Shaping a minibinder for a Klebsiella DUF551 protein

The target is a DUF551 domain-containing protein from Klebsiella, and the sequence here may be just one domain of it. The binding site is a largely acidic surface of strands and loops.

Target sequence: MPGKWIPVSEQMPVEFEAVIAFDGDQVYGEAMYSSGDGFTIDGYDPCDRVQLQSVTHWMPLPAAPEEVKGE

Starting binder, 76 residues: SEAEYARKAAAQWRNGWRLVRKAFLRRLGRPASDAEIAAVAAELMDRVRRRLPPGELSNDVFYDVFRDVRRRRFAQ

Computed backbone of the complex, before any changes:
Amino acid sequence: MPGKWIPVSEQMPVEFEAVIAFDGDQVYGEAMYSSGDGFTIDGYDPCDRVQLQSVTHWMPLPAAPEEVKGE
Amino acid sequence: SEAEYARKAAAQWRNGWRLVRKAFLRRLGRPASDAEIAAVAAELMDRVRRRLPPGELSNDVFYDVFRDVRRRRFAQ
Repeated sequence: MPGKWIPVSEQMPVEFEAVIAFDGDQVYGEAMYSSGDGFTIDGYDPCDRVQLQSVTHWMPLPAAPEEVKGE
Repeated sequence: SEAEYARKAAAQWRNGWRLVRKAFLRRLGRPASDAEIAAVAAELMDRVRRRLPPGELSNDVFYDVFRDVRRRRFAQ
């Protein structure tokens, strides 16, 4: 099933959770939300967080495939 | 609540695995085993937990501790 974009006006993600974010122009596959910094992505050094401006939507990352979980 | 804390803590744990994996690739030029990641991520989360009051999480503390763990384990 295709993922559903969640507007930030309806719901924010769980803090520190990796999410897919959309800022009106670009899709970012490994963003993170925190209440202190908003949506951020890794800079060149992953500890150098880069704030995304104007994130309007997000979605959770997909879970691992079932065959890996079940083994 | 306890459920909310558990969700946030799990998210930080997963982020720790991601960062440790990147550190192995970037600093040592090889993929890490799950055991190697788990050992370093466990140290990271233990030190983060010890720096915060019970039931609290902080990205600032998390990244400060990660920088120190990375320096100690992957110094050139």

One target loop presents Phe16 between Glu15 and Glu17. Another carries Pro46 and Cys47 between Asp45 and Asp48, with Glu30, Asp42 and Arg49 nearby. The binder meets them mainly with its first and third helices. All structures and binding effects here are computed, not measured.

The first trial is R18M+R67D, and the predicted binding affinity declines. Binder Arg18, in the first helix, forms salt bridges with target Glu30 and Asp42, which neutral methionine cannot do. Binder Arg67, in the third helix, rests against target Cys47, and aspartate brings negative charge to an acidic neighborhood. The variant has no reliable modelled pose, and either substitution could be responsible.

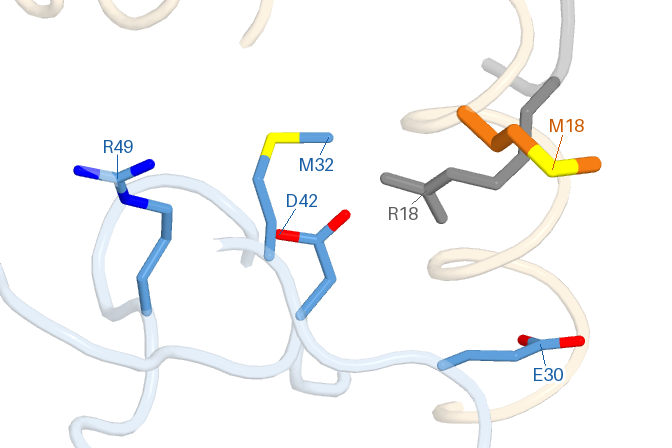
R18M near target Glu30, Met32, Asp42 and Arg49, with the old side chain gray, the new one orange and target residues blue. In every panel, a dashed line is a polar contact in that particular model; the text counts only contacts that most of the models share.

The binder with A11R+K22A+R67H should bind less avidly than the running best, still the starting design. Binder Ala11 fits against target Phe16 and Glu17, where arginine may be too bulky. K22A removes a salt bridge to target Asp42, and R67H shortens the side chain touching Cys47. The variant's placement is uncertain, and the effects cannot be separated.

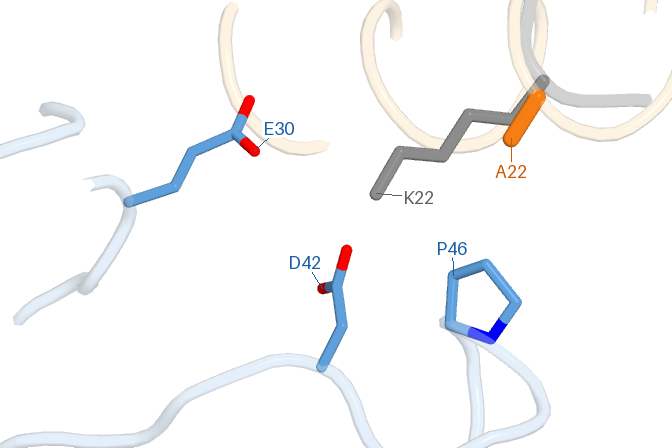
K22A near target Glu30, Asp42 and Pro46, with the variant laid onto the earlier pose.

Next to the running best, the R26H variant is predicted to bind worse. Binder Arg26, in the first helix, hydrogen bonds to the backbone of target Tyr44 and lies against Pro46. No dependable pose emerges for histidine, which plausibly lacks the reach to do both jobs.

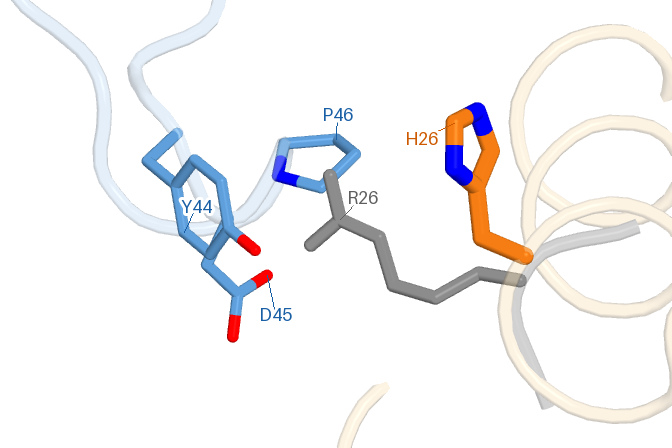
R26H near target Tyr44, Asp45 and Pro46, with the variant laid onto the earlier pose.

For Q12V+N59Q+Y63I, the computed affinity falls. Binder Gln12 and Asn59 touch target Phe16 from different helices, while binder Tyr63 lies against Cys47 and Arg49. Valine and isoleucine are shorter, branch close to the backbone and offer no polar groups, so they may fit less well. Without a trustworthy pose, no single substitution can be blamed.

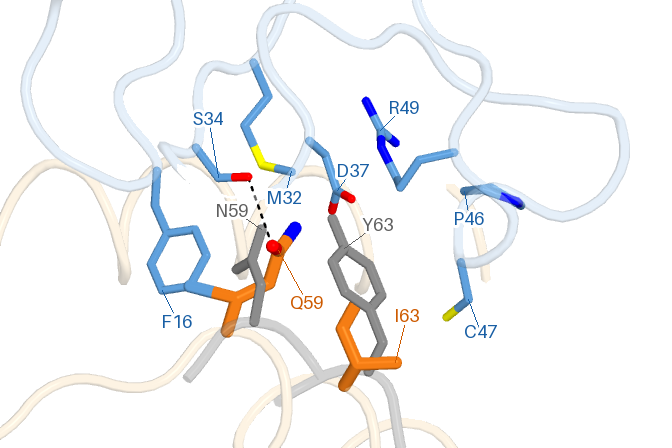
N59Q and Y63I near target Phe16, Met32, Ser34, Asp37, Pro46, Cys47 and Arg49.

The binder with K8R+R70Y should bind more avidly than the running best. In the first helix, Arg8 keeps lysine's salt bridge to target Glu15 and its packing against Glu15 and Phe16. In the third, Tyr70 trades a salt bridge with target Asp45 for a hydrogen bond and spreads its ring over Asp45, Pro46 and Cys47. Binder Tyr63 lets go of Cys47 but hydrogen bonds to Arg49. Tyr70's broader coverage is a tempting explanation, though neither substitution is tested alone. Both carry forward.

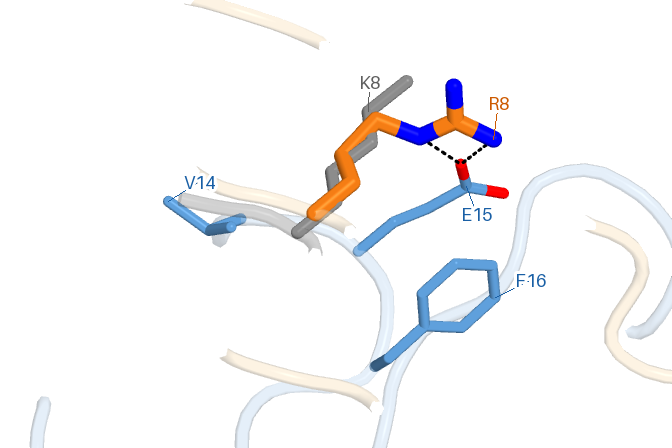
K8R beside target Val14, Glu15 and Phe16.

Compared with the new running best, A11P+R14Y is expected to bind far worse, and its pose is unresolved. Proline replaces the binder alanine beside target Phe16 and Glu17, and tends to kink a helix. One turn along, tyrosine cannot reproduce binder Arg14's salt bridge to Glu17. Either could unsettle the first helix.

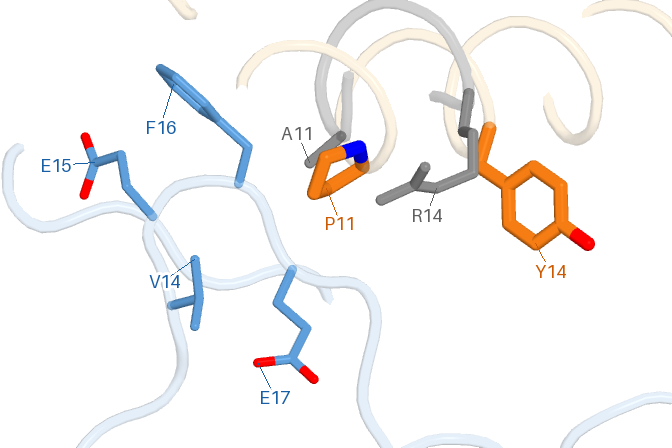
A11P and R14Y beside target Val14, Glu15, Phe16 and Glu17.

With R18H, the predicted affinity drops sharply, and the model cannot place the binder with confidence. This lone substitution isolates binder Arg18. Histidine is shorter and mostly uncharged, so like methionine it is a poor partner for target Glu30 and Asp42. Those salt bridges apparently outweigh any repulsion from nearby target Arg49.

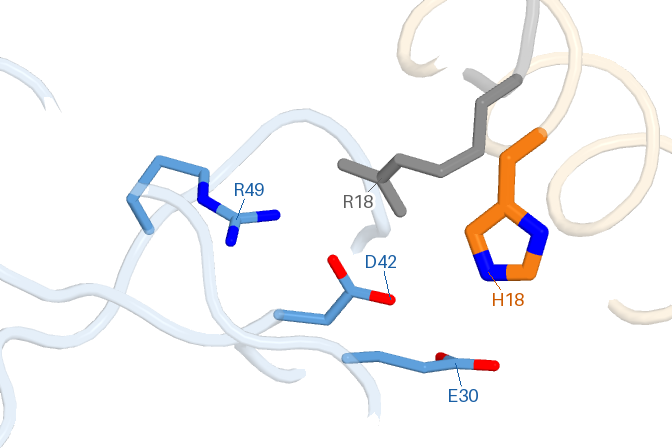
R18H near target Glu30, Asp42 and Arg49.

The binder with R8E+R26Q+R67V should bind much less avidly than the running best. Glu8 would face target Glu15 with a like charge. The other substitutions remove binder arginines that hydrogen bond to the target backbone, Arg26 at Tyr44 and Arg67 at Cys47. No credible pose results, and the combined loss of positive charge is a likely reason.

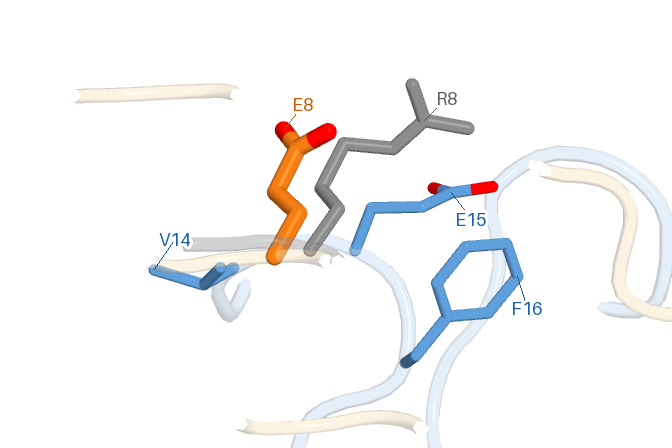
R8E beside target Val14, Glu15 and Phe16.

Next to the running best, the Q12Y variant is predicted to bind better. Binder Tyr12 touches target Phe16 just as glutamine does, but an aromatic ring probably makes a better partner for phenylalanine. Elsewhere, binder Arg67 gains a salt bridge to Asp48 and Tyr63 regains Cys47, while Arg14 loses its bridge to Glu17. Q12Y joins the running best.

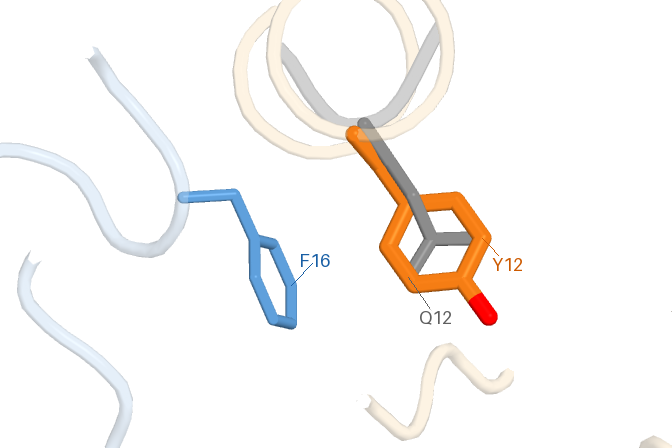
Q12Y beside target Phe16.

For N15E+W17R, the computed affinity holds roughly steady. Binder Asn15, in the first helix, only grazes target Met32. Glu15 in its place reaches Phe16 and Met32 and pairs with Arg49, but sits near the like charge of Asp42. Binder position 17 makes no lasting contact either way. Meanwhile, binder Arg8 loses its salt bridge and its hold on Phe16, so gains and losses may cancel. Neither substitution is kept.

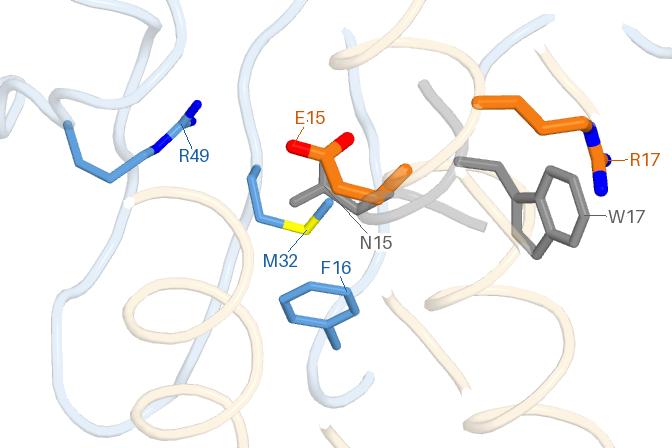
N15E and W17R, with target Phe16, Met32 and Arg49.

The binder with A11L+L19D+A23I should bind far less avidly than the running best. Leucine may crowd the space binder Ala11 occupies by target Phe16 and Glu17. Aspartate replaces binder Leu19's nonpolar contact on Pro46 with a charge, and isoleucine adds bulk where Ala23 just brushes that proline. With no reliable pose, these remain possibilities.

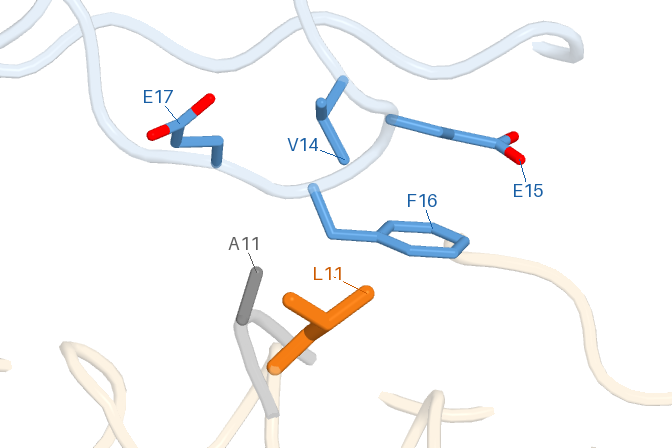
A11L near target Val14, Glu15, Phe16 and Glu17, with the variant laid onto the earlier pose.

Against the running best, A23G+F66M is predicted to bind much worse. Binder Phe66, in the third helix, covers target Pro46 and Cys47, whereas methionine keeps only Cys47. Binder Tyr70 also slips off Pro46. Gly23 still skims the proline, but glycine can loosen a helix. Poorer coverage of Pro46, a floppier helix or both could explain the drop.

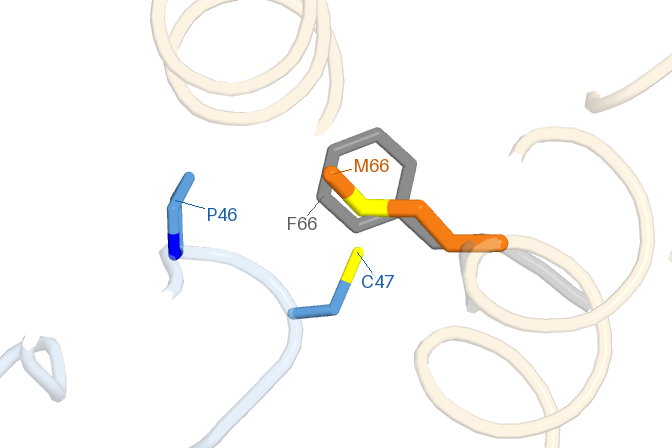
F66M beside target Pro46 and Cys47.

For N15L+E56R, the modelled affinity declines steeply. Binder Leu15 settles against target Phe16 and Met32, while loop position 56 stays clear of the target. Binder Asn59 gains hydrogen bonds to Ser34 and Asp37, but Arg8 loses its hold on Glu15 and Phe16. In both trials that enlarge position 15, new contacts there thus seem to come at Arg8's expense, though that alone does not explain why this variant fares so much worse.

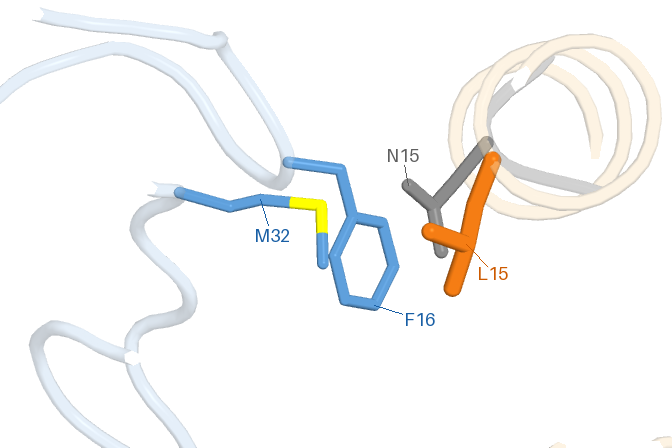
N15L beside target Phe16 and Met32, with the old binder laid onto the new pose.

The binder with R67D alone should bind far less avidly than the running best. Binder Arg67 now lies along target Cys47, hydrogen bonds to its backbone and forms a salt bridge with Asp48. The variant yields no convincing pose, probably because aspartate is too short for those contacts and repels Asp48.

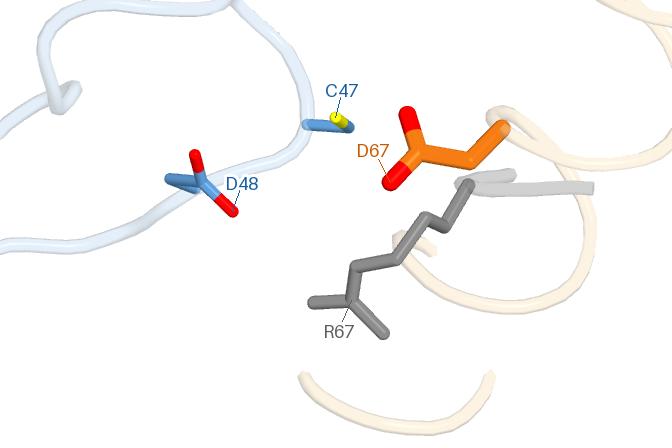
R67D near target Cys47 and Asp48, with the variant laid onto the earlier pose.

Next to the running best, A32G+V69I+R71H is expected to bind better. Binder position 32, in a loop, and position 69, in the third helix, make no sustained target contact before or after. His71 only brushes target Cys47, which Arg71 does not steadily touch. The contacts do not explain the gain, but all three substitutions carry forward.

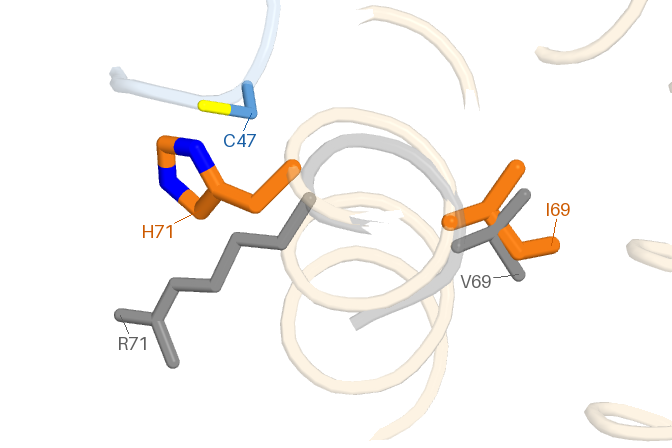
R71H and V69I, with target Cys47.

With L57F, the predicted affinity falls a long way. Leu57, in the binder loop before the third helix, nestles against target Phe16, and phenylalanine loses that contact. Binder Arg8's salt bridge to Glu15 also disappears, as do the contacts of Ala11 with Glu17 and Tyr63 with Cys47. The larger, stiffer ring seems not to fit here.

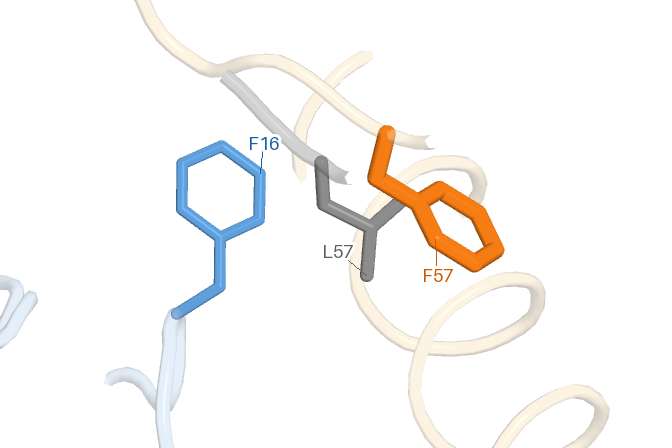
L57F near target Phe16.

The binder with A6R+R8I+H71R should bind much less avidly than the running best. Binder Ile8 cannot form a salt bridge and hardly reaches target Glu15 and Phe16. Arg6 makes no steady contact, and restoring Arg71 gives up the light touch on Cys47. Binder Phe62 and Tyr63 pick up Phe16 as Leu57 leaves it. Losing Arg8 is the most evident cost, though it is not isolated.

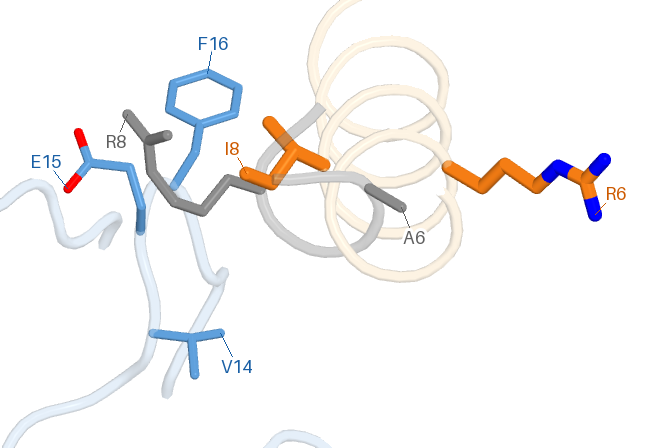
R8I and A6R, with target Val14, Glu15 and Phe16.

The overall best design carries K8R+Q12Y+A32G+V69I+R70Y+R71H. It is predicted to bind far better than the start, with a confidently modelled interface.

Final sequence: SEAEYARRAAAYWRNGWRLVRKAFLRRLGRPGSDAEIAAVAAELMDRVRRRLPPGELSNDVFYDVFRDIYHRRFAQ

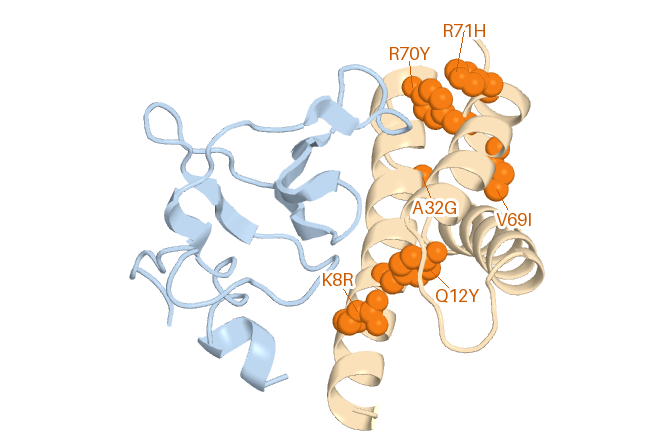
The final complex, target pale blue and binder pale orange, with side chains that differ from the start as orange spheres.

For this target, the predictions favor close packing on two nonpolar patches, with long, positive side chains reaching the surrounding acids. Target Phe16 is best served by tyrosine at binder position 12 and leucine at 57, with small Ala11 alongside. Target Pro46 and Cys47 are covered by binder Leu19 and the rings of Tyr63, Phe66 and Tyr70, although the evidence for these comes from combined substitutions.

Among the binder's charged residues, single substitutions support Arg18 facing Glu30 and Asp42, Arg26 reaching the Tyr44 backbone, and Arg67 at Cys47 and Asp48. Arg8, Arg14 and Lys22 complete the pattern by pairing with target Glu15, Glu17 and Asp42. The predictions argue against shortening or reversing these charges and against phenylalanine at 57. More tentatively, they disfavor bulk or proline at 11, and added contacts at 15 that pull Arg8 away from the target.